# Fitting an antibody to an AlpA family regulator

A lysine, with its long, positively charged side chain, stands in a loop between helices. It belongs to the site explored here, on an AlpA family phage regulatory protein from Alkanindiges illinoisensis. The binder is an antibody Fv.

Target: MQHNTLPSGANIRFMRLPEVLARYPVSRSSWWRGIKAGQYPKPYKLSANVTAWLESDIESFLQSLANQQGAGHE

Starting antibody: VH: EVQLVESGGGLVQPGGSLRLSCAASGFSIYYYAIHWVRQAPGKGLEWVGAIYPYYGITNYADSVKGRFTISADTSKNTAYLQMNSLRAEDTAVYYCARNIGTSPGRPLAYWGQGTLVTVSS VL: DIQMTQSPSSLSASVGDRVTITCRASQVIDDDLAWYQQKPGKAPKLLIYAADLLQSGVPSRFSGSGSGTDFTLTISSLQPEDFATYYCQQYDEFPFTFGQGTKVEIK

Predicted structure:
């Protein structure tokens, strides 16, 4: 069995960069630097010219930040 | 601070079973991948598998597929490695590790101290 | 599965030497490449990730380079505490795979 990075049975929706930045408002350059540094979710290449993020990856990232603020200060 | 502590290692006979625990603190395992990596005595590192609790998915190396199961109990902030049908070649120090960031497919920045599993008659 | 081949398997060097370890992937992995240091009896420690990014707390004498299939870890001036085994690891796709390791001995 090969590895599987897509969630099974979950809502599968892709978001393009403008939608991602609407949810997490950093500059485009900061977003790409964070991806390389492992801070932000990696995109998928849906085609040669289409880059998108799995919505569940973005939601997990955003929810983890909210949890980290509540838990990381204890 | 992020901490991972493995436990449950020991001596077991071939064909036996053993469950390892990976207790996490300083973060919620729900949002992060927890990986298991093993190292046979005097040998290199071998990735065993991972669980992604948010997504409800697991991945396994071919060498353990069908024999090992990774699970997580978010309420205890603990991941588990259930090892069945153990073989001599499963003898190793087992580490749990967390990725550097919040999403899948990232390198392993945080490691536990490891727990030794010995499979011997 | 992506095979990771390290070279050399072991080396001996003097304090102050420049040490270079190479890692080759059996297919393109872009920059999804990490380097780990492991000392006897200890867990691996992440040194470099994304091929060339230095992990926090890692001395600047460590550097990484490469992309695609060919990657290099360099220690610019070997110190006594750098006696360890070094592993490369791809994280481009599952299963994650490690190189076989390079043992660095200091004379």
């Amino acid at each position: 069995m090969q590895h599987n990075t897509l969630p099974s049975g979950a809502n599968i929706r892709f978001m393009r960069l403008p939608e991602v930045l609407a949810r997490y408002p950093v500059s485009r350059s900061s977003w790409w630097r964070g991806i390389k540094a492992g801070q932000y979710p990696k995109p998928y290449k849906l085609s040669a010219n289409v880059t998108a993020w799995l919505e569940s990856d973005i939601e997990s990232f955003l929810q983890s930040l909210a949890n980290q603020q509540g838990a990381g200060h204890e | 601070e992020v901490q991972l502590v493995e436990s449950g290692g020991g001596l077991v006979q071939p064909g036996g079973s053993l469950r390892l625990s990976c207790a996490a603190s300083g973060f919620s395992i729900y949002y992060y991948a927890i990986h298991w990596v093993r190292q046979a005595p005097g040998k290199g590192l071998e990735w065993v598998g991972a669980i992604y609790p948010y997504y409800g998915i697991t991945n396994y190396a071919d060498s353990v597929k069908g024999r090992f199961t990774i699970s997580a109990d978010t309420s205890k902030n603990t991941a588990y490695l259930q090892m069945n049908s153990l073989r001599a070649e499963d003898t190793a120090v087992y580490y749990c590790a967390r990725n550097i960031g919040t999403s899948p497919g990232r390198p392993l920045a945080y490691w536990g101290q490891g727990t030794l599993v010995t499979v011997s008659s | 599965d992506i095979q990771m081949t390290q070279s050399p398997s072991s080396l001996s060097a003097s304090v102050g030497d420049r040490v270079t370890i190479t890692c080759r992937a059996s297919q393109v992995i872009d920059d999804d490449l990490a380097w780990y240091q492991q000392k006897p009896g200890k867990a691996p420690k992440l040194l470099i990730y994304a091929a060339d990014l230095l992990q926090s707390g890692v001395p600047s004498r460590f550097s990484g380079s490469g992309s695609g299939t060919d990657f290099t870890l360099t220690i610019s001036s070997l110190q006594p505490e750098d006696f360890a085994t070094y592993y490369c690891q791809q994280y481009d796709e599952f299963p994650f795979t490690f190189g076989q390791g390079t043992k660095v001995e200091i004379k």

Every structure and effect below is computed, with outcomes judged from the modelled interface, and none is measured. Each candidate is compared with the baseline, the best design so far. H: and L: mark the heavy and light chains, unprefixed residues belong to the target, and numbering is sequential along each chain.

## L:Y49→V

What does a smaller side chain do at this framework position?

Prediction: it comes out ahead. The starting antibody has no reliable placement on the target, whereas here the valine rests against A37. A compact hydrophobic group may fit this helix end more easily than a ring. The change enters the baseline.

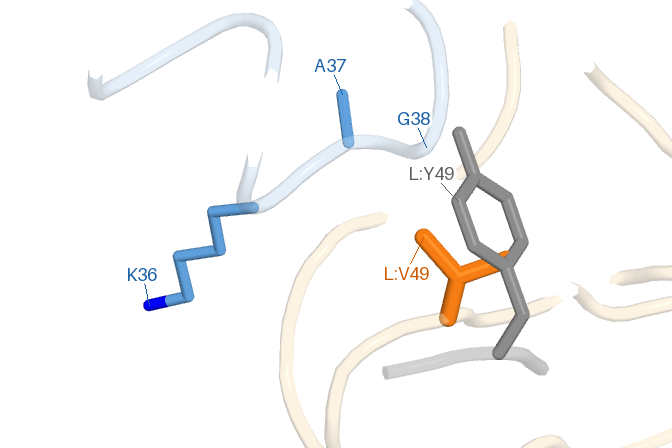
L:Y49→V beside K36, A37 and G38, with the old side chain gray, the new one orange and target residues blue. In every panel, a dashed line is a polar contact in that particular model; the text follows the consensus of the predictions, so the two can differ.

## H:G101→T

How does threonine fare in place of a CDR-H3 glycine?

Prediction: the candidate ranks worse. The glycine grazes G38, and with threonine the model cannot settle on a pose. The loop may need glycine's flexibility or small size.

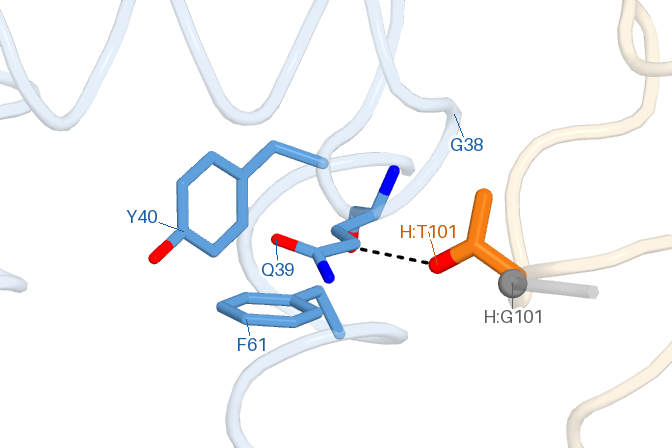
H:G101→T with target G38, Q39, Y40 and F61.

## L:A50→W

What happens when a CDR-L2 alanine becomes tryptophan?

Prediction: it falls far behind. Alanine sits against K36, while tryptophan leaves the docking uncertain. There is probably too little room for the large ring.

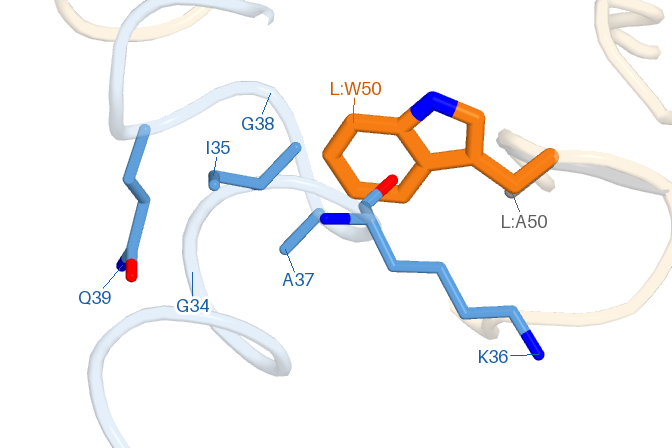
L:A50→W laid onto the earlier pose, with target G34 through Q39.

## H:G105→N + L:D92→Y

What comes of changing both CDR3 loops together?

Prediction: the pair is beneficial. H:G105 only brushes Q2, but the asparagine hydrogen-bonds to K42 through its own backbone. L:92 trades a backbone-to-backbone bond with Q2 for tyrosine packing on M1, and H:Y54 gains a bond to the S56 backbone. Either change could be responsible, and both are kept.

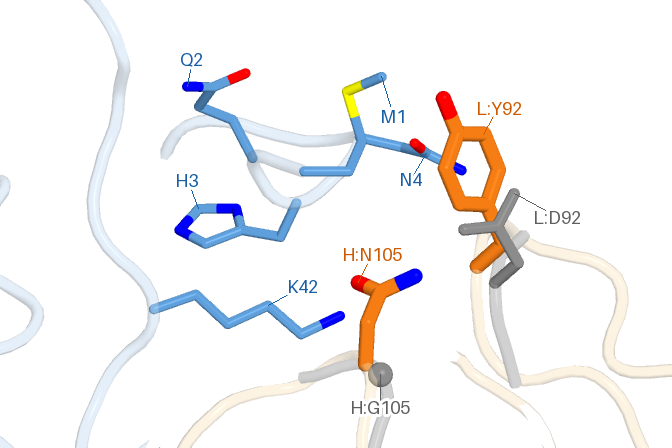
H:G105→N + L:D92→Y with target M1 through N4 and K42.

## H:Y54→S + L:A50→E

How do serine in CDR-H2 and glutamate in CDR-L2 perform?

Prediction: they rank far worse. In the baseline, H:Y54 lies against S56 and S60 and bonds to the S56 backbone, while L:A50 touches K36. The candidate has no dependable pose. Losing the ring could explain this, as could crowding at L:50, even by a charge that complements lysine.

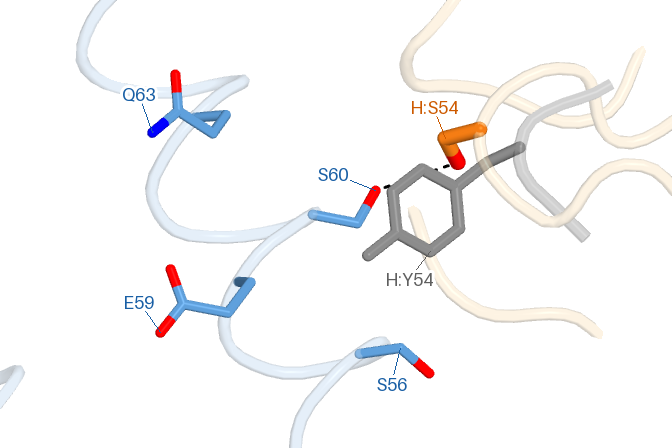
H:Y54→S with target S56, E59, S60 and Q63.

## H:Y54→R + H:S103→P

What about arginine at H:54, with a proline in CDR-H3?

Prediction: this candidate comes out behind. Arginine gives up the tyrosine's S56 contacts, packs against E59 and S60, and hydrogen-bonds to Q63. H:103 touches the target lightly as either residue. H:I57 gains packing on P7, and H:P104 on P41 and K42, so the contacts do not readily explain the decline.

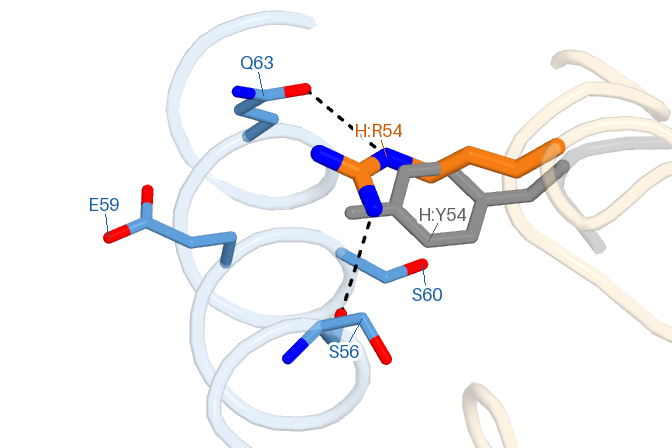
H:Y54→R with target S56, E59, S60 and Q63.

## H:Y55→L + H:G101→P

What do leucine in CDR-H2 and proline in CDR-H3 bring?

Prediction: the combination is strongly deleterious. H:Y55 packs against P7 and hydrogen-bonds to D57, and H:G101 skims G38; once they are replaced, no convincing pose emerges. Leucine lacks the hydroxyl and proline restricts the backbone, so either could be at fault.

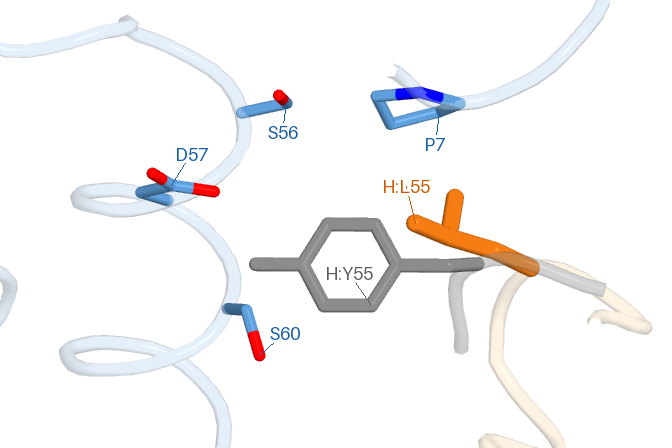
H:Y55→L laid onto the earlier pose, with target P7, S56, D57 and S60.

## H:S28→R + L:L53→K

How does the interface respond to added positive charge?

Prediction: the candidate ranks much worse. H:S28 in CDR-H1 has only a glancing contact with N67, while L:L53 in CDR-L2 covers K36 and A37. With both changed, the placement becomes unreliable. Lysine beside K36 may be repelled, though the arginine could also contribute.

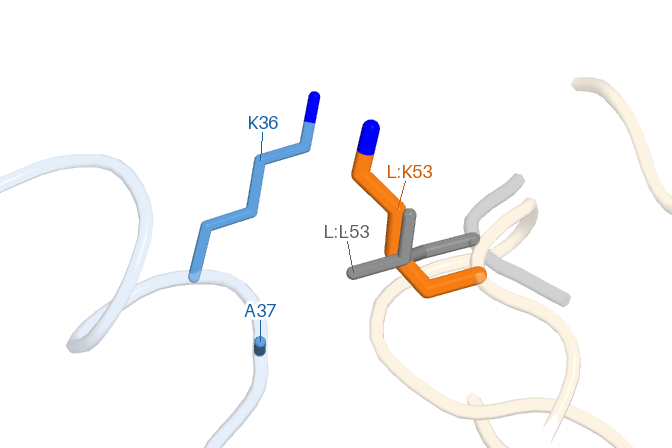
L:L53→K with target K36 and A37.

## H:R106→Y

What follows from swapping a CDR-H3 arginine for tyrosine?

Prediction: tyrosine ranks better. Both residues hydrogen-bond to the backbone of I35 and Y40 and pack against G38 and K42, but arginine puts a positive charge near K42. Relieving that repulsion is the likely benefit.

Elsewhere, H:Y32 gains contact with S64, H:Y52 with M1, and H:Y55 with the D57 backbone. The H:Y54 bond to S56 and the L:Y92 packing on M1 disappear. This becomes the baseline.

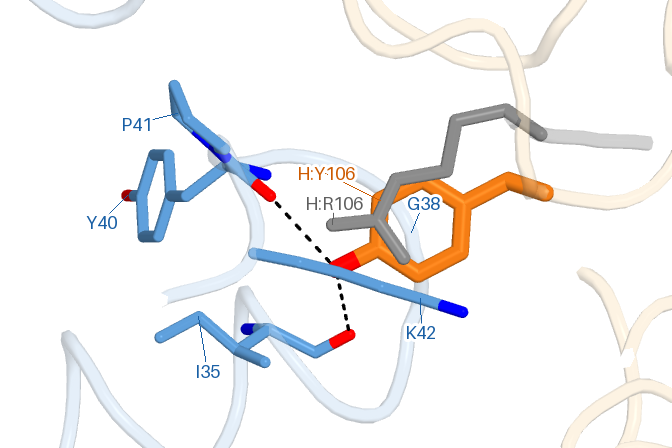
H:R106→Y with target I35, G38, Y40, P41 and K42.

## H:P104→S + L:E93→D

What do serine in CDR-H3 and a shorter acid in CDR-L3 do?

Prediction: together they are about neutral. Proline's packing on target M1 and H3 fades to a light touch, and L:93 goes from no stable contact to grazing N4. H:Y52 loses M1, and H:Y55 its bond to the D57 backbone. These contacts may matter little. The baseline stands.

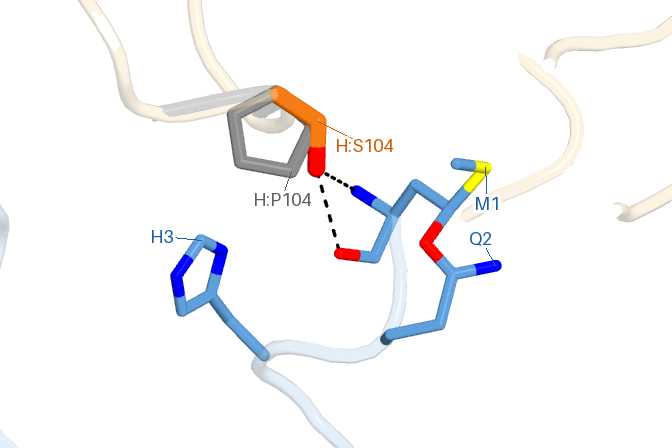
H:P104→S with target M1, Q2 and H3.

## L:D32→E

Does lengthening a CDR-L1 acid matter?

Prediction: it ranks about level. Aspartate hardly reaches K42, whereas glutamate forms a salt bridge with it. The cost of taking charged groups out of water may offset the attraction. Aspartate stays.

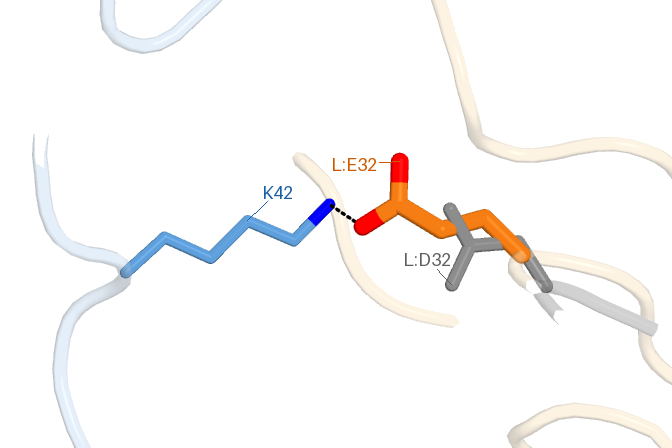
L:D32→E with target K42.

## H:I57→S + H:I100→T + L:E93→D + L:F94→L

How does a set of smaller side chains across CDR-H2, CDR-H3 and CDR-L3 fare?

Prediction: it comes out ahead. H:I100 packs against G38 and Q39; threonine keeps the G38 packing and adds a hydrogen bond to its backbone. H:57 and L:94 let go of M1, as do H:Y52 and H:P104, while L:D93 newly brushes target H3.

The pose shifts, with H:S103 bonding to the K42 backbone and H:Y106 packing against Y40. A closer fit to this loop plausibly outweighs losing M1, though no single change can take the credit. The whole set is carried forward.

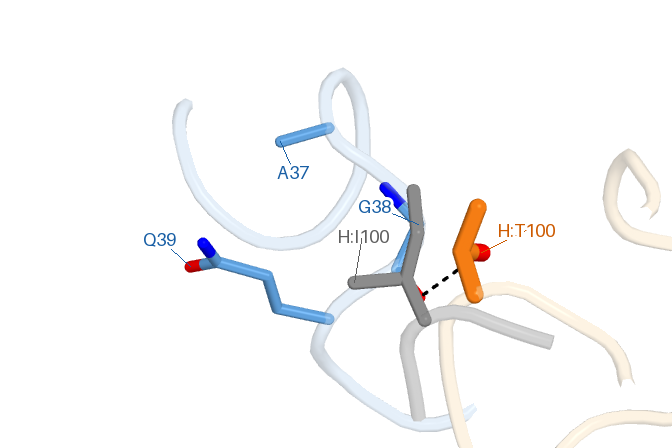
H:I100→T with target A37, G38 and Q39.

## H:Y55→A + H:T102→Y

What if CDR-H2 gives up a tyrosine and CDR-H3 gains one?

Prediction: the candidate lands far behind. H:Y55 packs against P7 and S56 and hydrogen-bonds to S56 and D57, while H:T102 lightly touches P41, F61 and S64. The candidate cannot be placed with confidence. Alanine is too small to replace the tyrosine's contacts, and the new ring may also crowd the target.

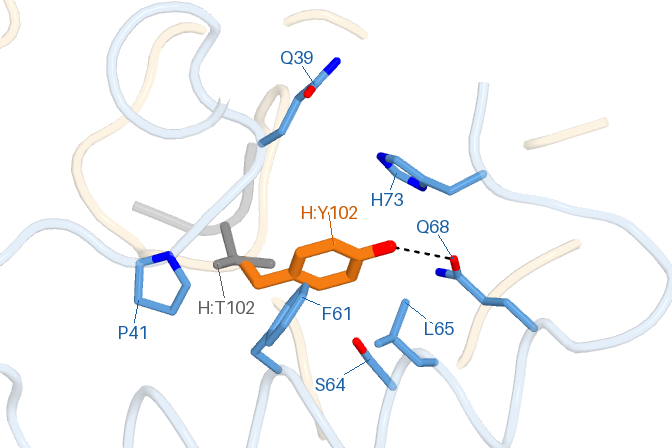
H:T102→Y with target Q39, P41, F61, S64, L65, Q68 and H73.

## L:L94→F

What does restoring the CDR-L3 phenylalanine do?

Prediction: the effect is roughly neutral. Leucine has no lasting contact, and phenylalanine just grazes target H3, while H:Y52 gains a hydrogen bond to S60. This suggests that L:F94→L contributes little to the earlier gain. Leucine remains.

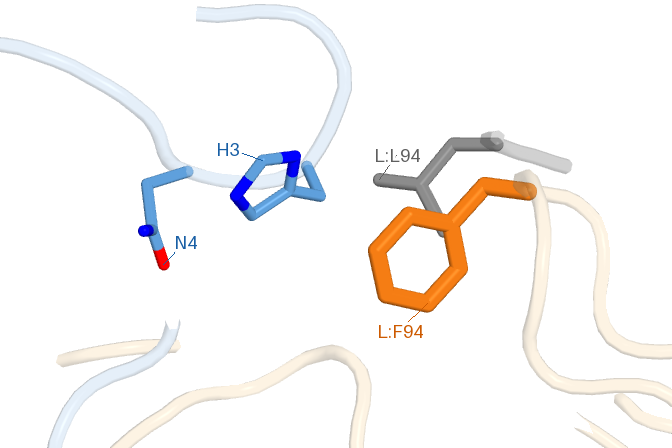
L:L94→F with target H3 and N4.

## L:V49→S + L:L53→Q

How do polar side chains perform beside K36 and A37?

Prediction: they are strongly deleterious. Valine and leucine both pack against A37, and neither replacement does. Serine merely skims K36, although glutamine keeps leucine's contact with it. The salt bridge from L:D52 to K36 and the H:Y31 packing on S60 are also lost. Uncovering A37's methyl group is a likely cause, and neither change is kept.

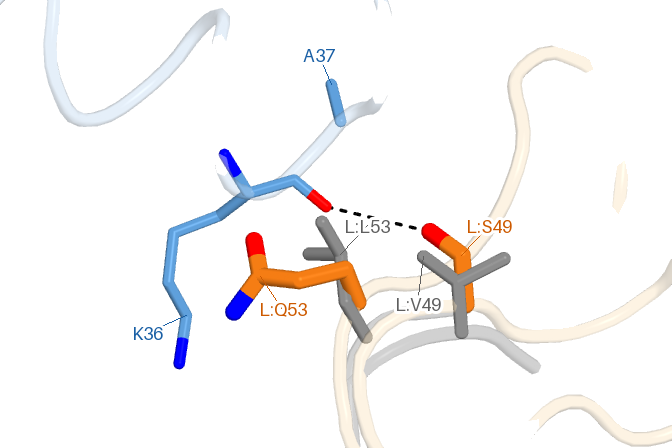
L:V49→S + L:L53→Q with target K36 and A37.

## What this target wants

The best design carries H:I57→S + H:I100→T + H:G105→N + H:R106→Y + L:Y49→V + L:D92→Y + L:E93→D + L:F94→L. It ranks far better than the start, with a confidently predicted interface.

Final antibody: VH: EVQLVESGGGLVQPGGSLRLSCAASGFSIYYYAIHWVRQAPGKGLEWVGAIYPYYGSTNYADSVKGRFTISADTSKNTAYLQMNSLRAEDTAVYYCARNTGTSPNYPLAYWGQGTLVTVSS VL: DIQMTQSPSSLSASVGDRVTITCRASQVIDDDLAWYQQKPGKAPKLLIVAADLLQSGVPSRFSGSGSGTDFTLTISSLQPEDFATYYCQQYYDLPFTFGQGTKVEIK

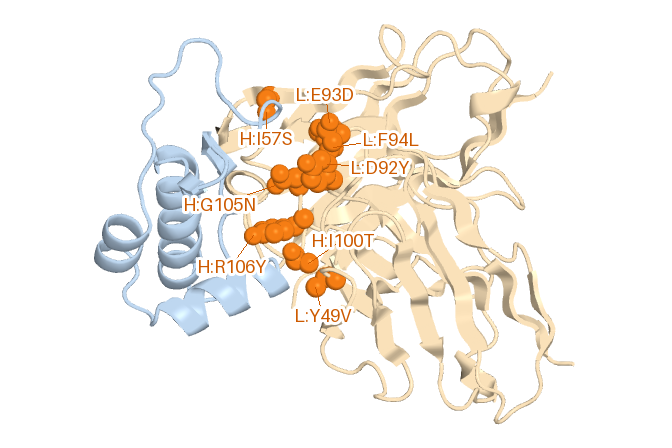
The final complex, with the target pale blue, the binder pale orange and side chains that differ from the start as orange spheres.

Around K36 and A37, the predictions favor modest hydrophobic side chains: L:V49, L:A50 and L:L53, with the acidic L:D52 pairing with K36.

From I35 to K42, they favor hydrogen bonds to the target backbone, supplied by H:T100, H:G101, H:S103 and the uncharged ring of H:Y106. K42 also meets the H:N105 backbone and forms a salt bridge with L:D32 in the final model, so the longer acid seems unnecessary.

Along the helix from S56 to N67, the model relies on tyrosines H:Y31, H:Y54 and H:Y55. Candidates replacing either of the latter two rank worse, although always alongside another change. Packing on M1 appears dispensable.

The predictions argue against bulk at L:50, replacing the glycine at H:101, polar groups over A37, and positive charge beside K36 or K42.